# Editing a minibinder against a Chryseobacterium HAD family hydrolase

The target is a HAD family hydrolase from Chryseobacterium.

Target sequence: MEQIKLIVTDMDGTFLNSSHEMSPEFSEVYKELKKRNIVFVPASGRQMPGITHYFGEIESEIGFIAENGGYVIYKDQELFADTLEYKYIVEIIKAVREIPGAKAVLSAKKMAYYETEDQQFVDFFSKYYTENMKTDDLTKKIDDTAFKIAVYHADGSEKYLFRFLKDLKNLVWK

Starting binder sequence: MLTLDNSKVLVFTKDGKEVDINDSKDLFAPNDDDDDEEDDIKLLIEGAKQYRAYRESSSSSSRSNKIVLIPPN

Backbone model:
């Protein structure tokens, strides 16, 4: 008989469209999982702070998968971090700067960073990256650990932006 | 309100095999074995690899977790 030991719940989509607090229904579900010694792990493409704050007191009891699988914590202990090295950040930011209308957000452990003065863009991306901070130059080293760069273009298709960024594939896509 | 309704759920057995929760009604039998935390860590790392693969297969725009797009709403 197969016994469930791990449940990974993708939080992107409808799960996180609710209030900022755990529902009574979830609290009862979690009690049952705990009784059965099932490891419960919320997972998301978001930054770790954007996931953990929903879970309050149980944060230290469970696991978390952030950054689309690139950052893993269990009971407050970091298990795995697939970071983006500074030299690649510089190359990616330089490439994005050459794309008219494109903007970059650097996603890191503590904060998301941006360099644009465009407040409409900042207001827009802040709903996805709530802990964020302006920097003068995204190619300068930061006192933080980066995971990824998010790229935005108001009129660009995924095919359009991918065409410009494909040459970076061999440097960062392992 | 956080719920599990309509959320994608990846479910794994103790040996790391992914299972379909809809194929069995009694997968939630109690685990009487107080497993070593190292075993739980190994299982979670494997689950994270599967979650990464799931996210990559669901995206047409990026094959990497290093460069992502913010599409307009």
């Amino acid at each position: 008989m197969e016994q469930i030991k791990l449940i990974v719940t993708d939080m992107d989509g409808t799960f996180l469209n609710s209030s900022h607090e755990m529902s009574p229904e979830f609290s009862e579900v979690y009690k049952e999982l705990k009784k059965r010694n099932i490891v419960f792990v919320p997972a998301s493409g978001r930054q770790m702070p954007g996931i953990t704050h929903y879970f309050g007191e149980i944060e230290s009891e469970i696991g978390f998968i952030a950054e689309n699988g690139g950052y893993v914590i269990y009971k407050d202990q970091e298990l795995f971090a697939d970071t983006l090295e500074y030299k690649y950040i510089v190359e990616i930011i330089k490439a994005v700067r050459e794309i008219p209308g494109a903007k970059a957000v650097l996603s890191a452990k503590k904060m998301a960073y941006y360099e644009t003065e465009d407040q409409q863009f900042v207001d827009f991306f802040s709903k996805y990256y709530t802990e964020n901070m302006k920097t003068d130059d995204l190619t300068k080293k930061i006192d933080d650990t980066a995971f990824k760069i998010a790229v935005y273009h108001a009129d660009g298709s995924e095919k359009y932006l991918f065409r410009f960024l494909k040459d970076l594939k061999n440097l960062v896509w392992k | 309100m956080l719920t599990l309704d309509n959320s994608k759920v990846l479910v794994f057995t103790k040996d790391g095999k992914e299972v379909d929760i809809n194929d069995s009604k009694d997968l939630f039998a109690p685990n009487d074995d107080d497993d070593d935390e190292e075993d739980d860590i190994k299982l979670l790392i494997e689950g994270a690899k599967q979650y990464r693969a799931y996210r990559e297969s669901s995206s047409s725009s990026s094959r990497s977790n290093k460069i992502v797009l913010i599409p307009p709403n």

Every structure and change in binding described here is a computed prediction, not a measurement.

## Trial 1: p.Ala29Thr + p.Tyr51His

Q: What happens with threonine at binder loop position 29 and histidine at helix position 51?

A: The pair is predicted to weaken binding, so the starting design stays. Histidine keeps tyrosine's hydrogen bond to target Asp10 but no longer reaches target Ser44, Ile65 or Asn68. Position 29 only grazes target Gln3 either way, making the smaller ring the likelier cause, though neither edit is tested alone.

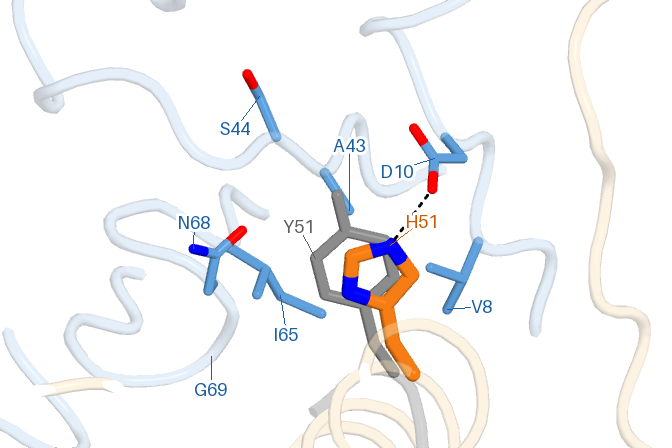
The p.Tyr51His edit, with the old side chain gray, the new one orange and target residues, including Asp10, Ser44 and Ile65, blue. Dashes in these pictures mark polar contacts in a single prediction; the text goes by what most predictions agree on, which may be fewer bonds.

## Trial 2: p.Phe28Trp + p.Val68Glu

Q: How does the binder fare with a larger aromatic in a loop and an acid in its second strand?

A: It is expected to be a stronger binder and becomes the best design so far. Trp28 keeps contact with target Ile4 and Ile38 and adds Ile7, a greasy patch that plausibly suits a broader ring. Glu68 retains the backbone hydrogen bonds to target Ile149 and Val151 but loses valine's contact with Lys148. Either edit could account for the gain.

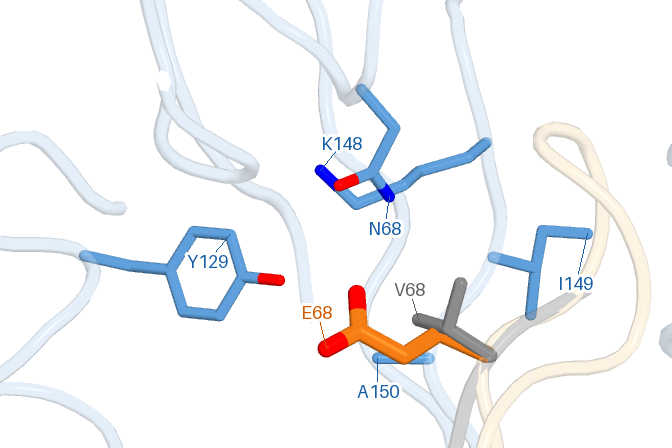
The p.Val68Glu edit beside target Lys148, Ile149 and Ala150.

## Trial 3: p.Glu56Ile

Q: What if a helix glutamate becomes a hydrophobic isoleucine?

A: Predicted binding is about the same, and the edit is dropped. Glu56 has no stable partner, whereas isoleucine meets target Val172. Contacts with target Leu79, Leu84 and Val151 fade elsewhere, perhaps cancelling that addition.

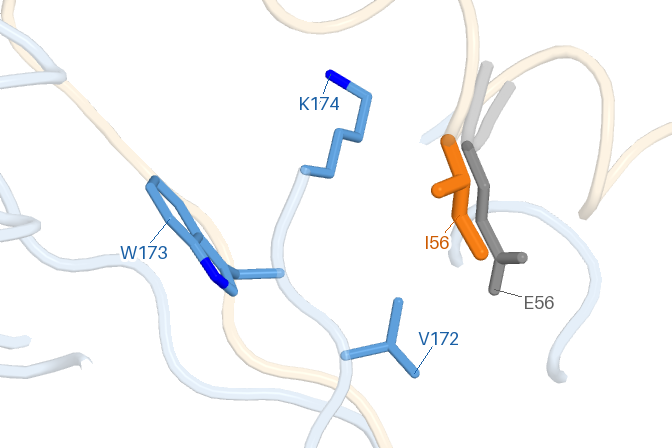
The p.Glu56Ile edit near target Val172 and Trp173.

## Trial 4: p.Ser7Ala + p.Ala48Pro + p.Glu68Asp

Q: What comes of combining a loop alanine, a helix proline and a shorter strand acid?

A: The combination is predicted to impair binding severely and is discarded. Position 48 trades target Ile65 for Val72, while binder Leu44 loses target Val41, Ile65 and Val72. Proline cannot donate a backbone hydrogen bond, so a distorted helix is a reasonable but unproven explanation. The other edits look milder: Ala7 gives up only faint contacts, and Asp68 keeps the strand pairing.

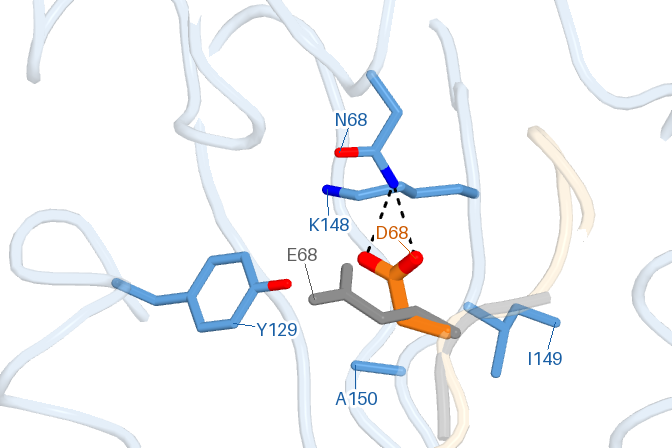
The p.Glu68Asp edit beside target Lys148, Ile149 and Ala150.

## Trial 5: p.Ser7Asp

Q: Does an acid at loop position 7 make a difference?

A: Binding is predicted to hold level, so serine stays. Where serine only brushes the surface, aspartate hydrogen-bonds to target Thr14 and the Phe15 backbone and touches Thr9. Binder Glu68 meanwhile loses its contact with target Ala150. The cost of stripping water from a charge may offset the new bonds.

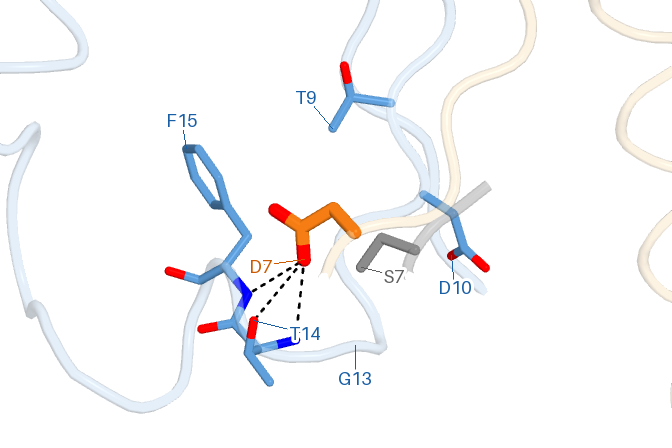
The p.Ser7Asp edit with target Thr9, Thr14 and Phe15.

## Trial 6: p.Arg63Pro

Q: How does proline do in the loop before the second strand?

A: No clear change in binding is predicted, and the edit is set aside. Arginine skims target Val172 and Trp173, while proline rests against Trp173. This loop seems to accommodate a rigid residue without profiting from it.

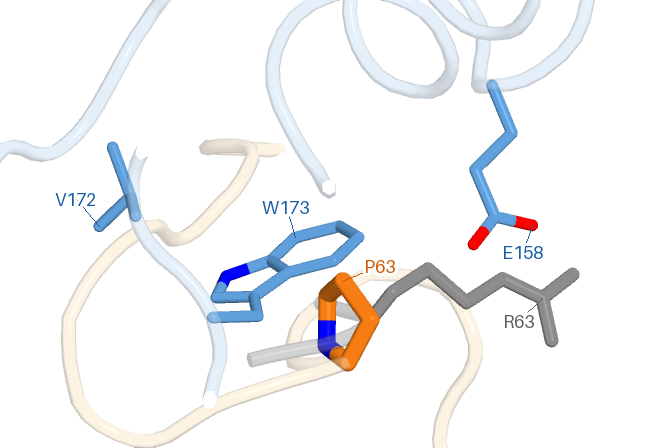
The p.Arg63Pro edit near target Val172 and Trp173.

## Trial 7: p.Asn31Gln

Q: What does lengthening a loop amide by one carbon do?

A: Expected binding hardly moves, so asparagine remains. Its backbone hydrogen bond to target Asn37 gives way to a glutamine contact with target Gln3. Elsewhere, binder Ser7 gains a hydrogen bond and binder Asp35 loses a salt bridge, which looks like an even trade.

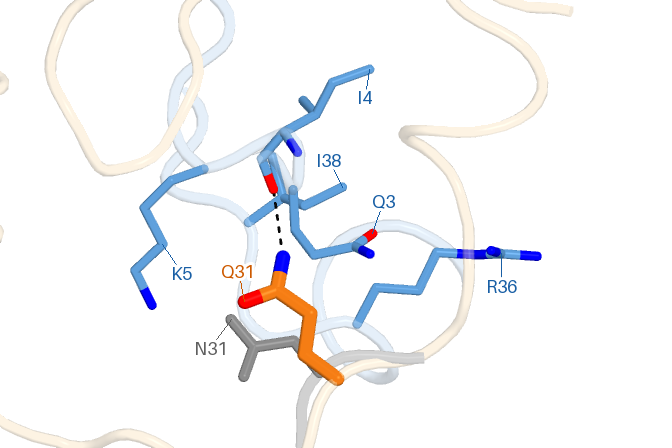
The p.Asn31Gln edit among target Gln3, Lys5 and Arg36.

## Trial 8: p.Lys66Ile

Q: What if the lysine just before the second strand becomes isoleucine?

A: The design is expected to bind about as well and is not adopted. Lysine forms a salt bridge with target Asp82 and pairs with the Ile149 backbone. With isoleucine the pose moves, placing it against target Phe124, Ala150 and Tyr152. Binder Ile67 replaces Glu68 in pairing with target Val151, suggesting that the strand slides into a comparable arrangement.

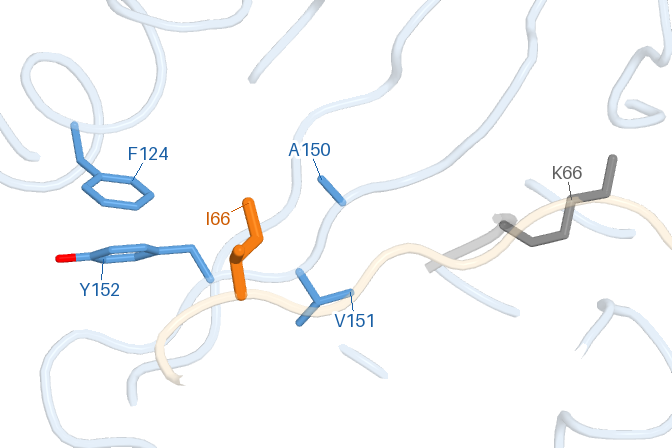
The p.Lys66Ile edit near target Phe124, Ala150 and Tyr152, with the old binder overlaid on the new pose.

## Trial 9: p.Lys66Pro

Q: And what about proline at the same position?

A: Predicted binding is again similar, and lysine stays. The binder shifts, with proline meeting target Ala150 and Tyr152 and binder Ile67 pairing with target Val151. Both replacements suggest that the salt bridge is dispensable when other contacts take over.

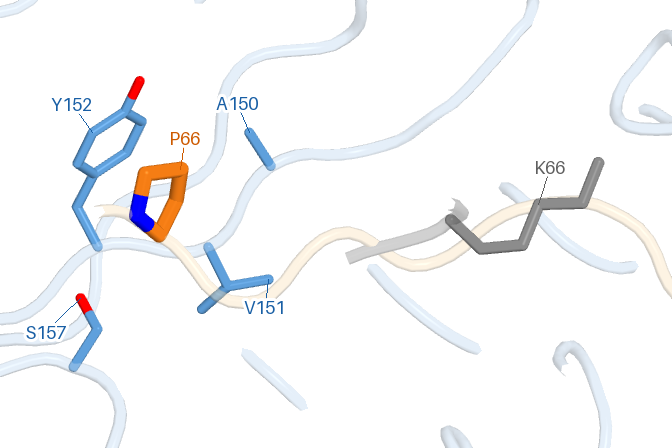
The p.Lys66Pro edit near target Ala150 and Tyr152, with the old binder overlaid on the new pose.

## Trial 10: p.Ile70Met

Q: How does a longer, more flexible side chain fare in the second strand?

A: It leaves predicted binding essentially unchanged and is not kept. Methionine preserves isoleucine's contacts with target Phe124, Ala150, Val151 and Tyr152 and extends to Phe121 and Phe125. Ordering a flexible chain may cost as much as the added contact returns.

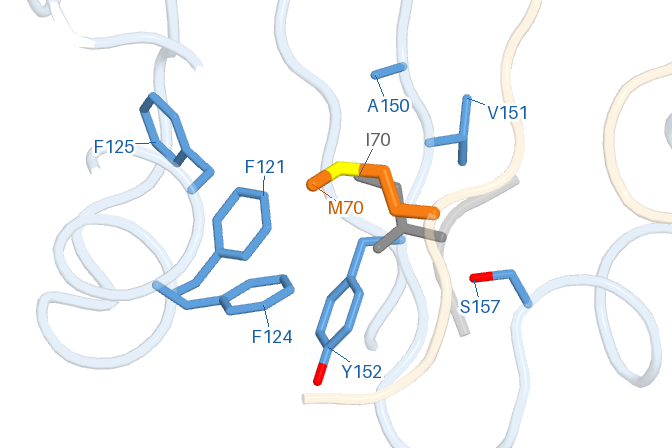
The p.Ile70Met edit with target Phe121, Phe124, Phe125 and Tyr152.

## Trial 11: p.Phe12Ile + p.Tyr51Lys + p.Arg52Lys

Q: What follows from an isoleucine in the first strand and two lysines in the helix?

A: The result is expected to be a weaker binder, so the best design so far stands. Lys51 forms a salt bridge with target Asp10 but gives up tyrosine's contacts with Ala43, Ser44, Ile65 and Asn68. Lys52 keeps the bridge to target Asp82 while losing Gly69 and Phe80, and Ile12 has the same partners as phenylalanine. Losing Tyr51 is a plausible cause, as in trial 1, but is not isolated.

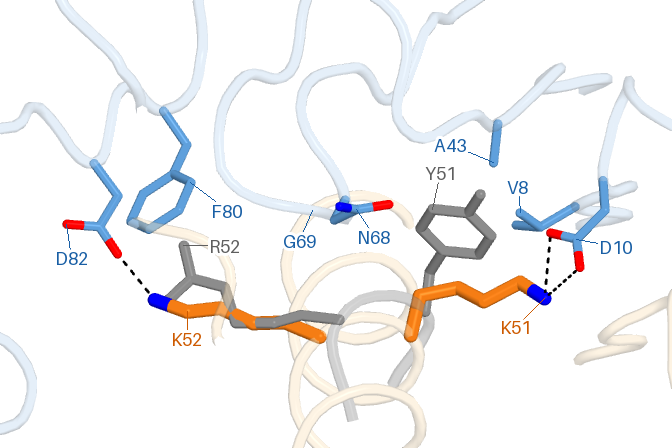
The p.Tyr51Lys + p.Arg52Lys edits with target Val8, Asp10, Phe80 and Asp82.

## Trial 12: p.Val11Ala

Q: What does trimming a first-strand valine to alanine do?

A: This edit is predicted to strengthen binding and is carried forward. Alanine keeps contact with target Ile4 and lets go of Ile7, while binder Val19 now also reaches Ile4. The smaller side chain may ease crowding on a patch shared with binder Trp28, although the contacts alone do not establish that.

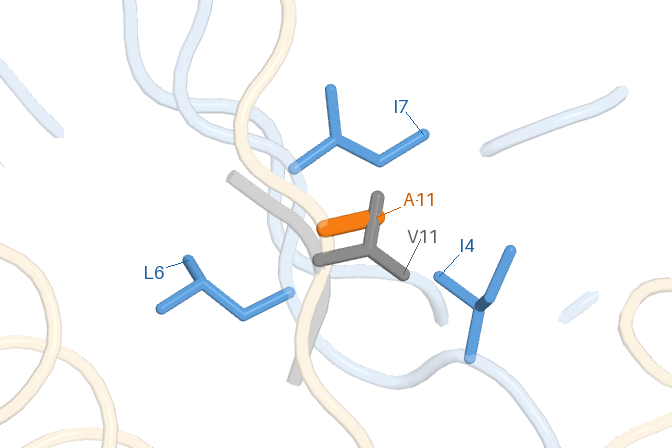
The p.Val11Ala edit beside target Ile4, Leu6 and Ile7.

## Trial 13: p.Lys8Gly + p.Asp32Glu + p.Ser62Val

Q: How do a glycine, a longer acid and a valine work together in the binder's loops?

A: They are predicted to improve binding, and all join the best design so far. Gly8 keeps the backbone hydrogen bond to target Asp10, and position 32 still only grazes target Asn37. Position 62 moves from a faint touch on target Lys169 to lying against Asn68. Binder Pro30 and Asn31 also gain contacts with target Arg36. The loops may settle better, but no single edit can take the credit.

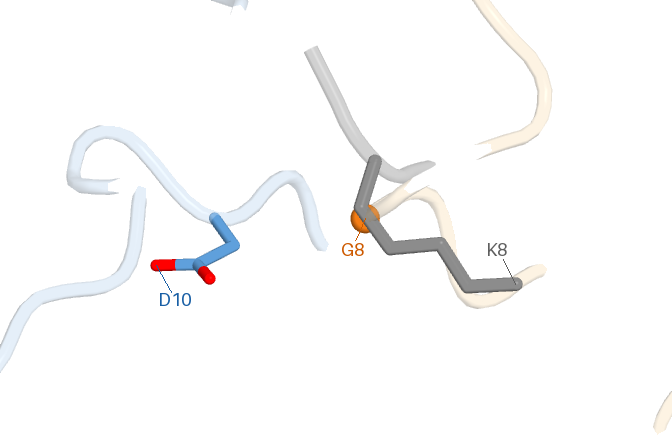
The p.Lys8Gly edit next to target Asp10.

## Trial 14: p.Thr3Glu + p.Ile41Glu

Q: What is the effect of glutamates near the N-terminus and early in the helix?

A: Modelled binding stays about level, and neither edit is retained. Position 3 has no lasting target contact in either form. Glu41 lies against target Tyr74 and Leu79 as isoleucine does, perhaps using the nonpolar stem of its side chain.

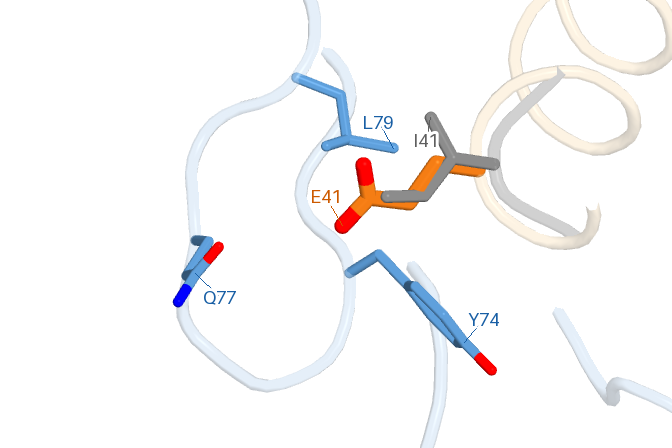
The p.Ile41Glu edit beside target Tyr74 and Leu79.

## Trial 15: p.Thr13Tyr

Q: What happens when the threonine just after the first strand becomes tyrosine?

A: The edit is predicted to weaken binding greatly and is rejected. Tyrosine keeps contact with target Glu2 and adds Gln3. Elsewhere, contacts with target Tyr74 and Asp10 return, and binder Ser64 loses target Trp173. These modest changes do not explain so large a drop.

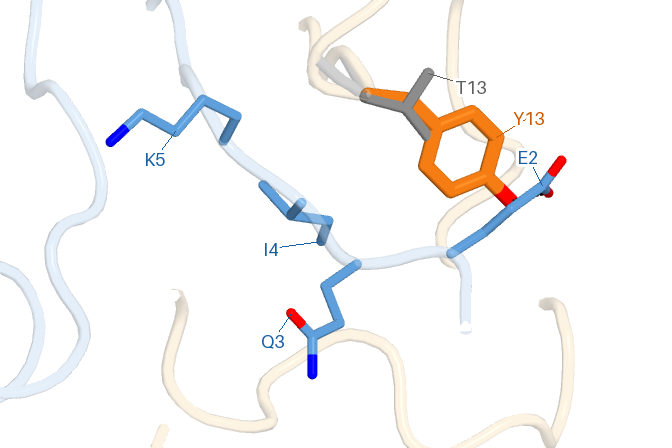
The p.Thr13Tyr edit near target Glu2 and Gln3.

## The final design

The overall best carries p.Lys8Gly + p.Val11Ala + p.Phe28Trp + p.Asp32Glu + p.Ser62Val + p.Val68Glu. It is expected to be a much stronger binder than the starting design, and its interface is modelled with confidence.

Final sequence: MLTLDNSGVLAFTKDGKEVDINDSKDLWAPNEDDDDEEDDIKLLIEGAKQYRAYRESSSSSVRSNKIELIPPN

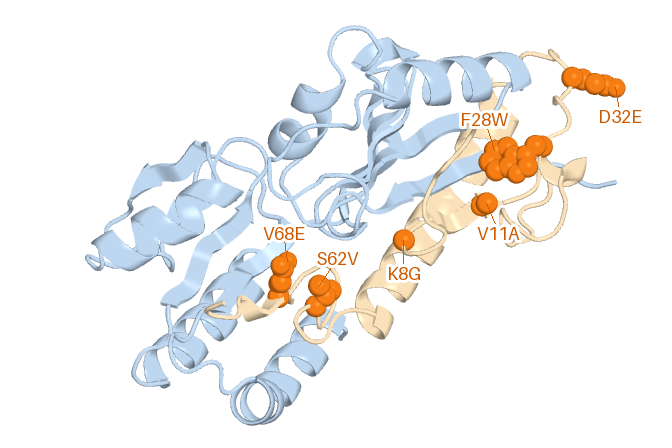
The whole final complex, with the target pale blue, the binder pale orange and side chains that differ from the start as orange spheres.

## What this target wants from a binder

The predictions favor backbone pairing at two sites: binder Gly8, Leu10 and Phe12 along the target stretch from Lys5 to Asp10, and binder Lys66, Glu68 and Ile70 along target Ile149 and Val151. Around target Ile4, they favor a small residue at binder position 11, with a broad aromatic at 28 in the best design. At the other site, hydrophobic binder residues 67, 69 and 70 cover nonpolar surface.

On the helix, the favored designs keep Leu44 and a small Ala48 against target Ile65 and its hydrophobic neighbors. Tyr51 combines a wide ring with hydrogen bonds to target Asp10 and Ser44. Binder Asp40, Arg52 and Arg55 supply opposite charges for target Lys5, Asp82 and the Asp10 and Asp12 pair, respectively.

The predictions argue against tyrosine at binder position 13 and, less directly because other edits came along, against proline at 48 or histidine or lysine at 51. Extra contacts at positions 7, 56, 63 and 70 bring no clear predicted gain.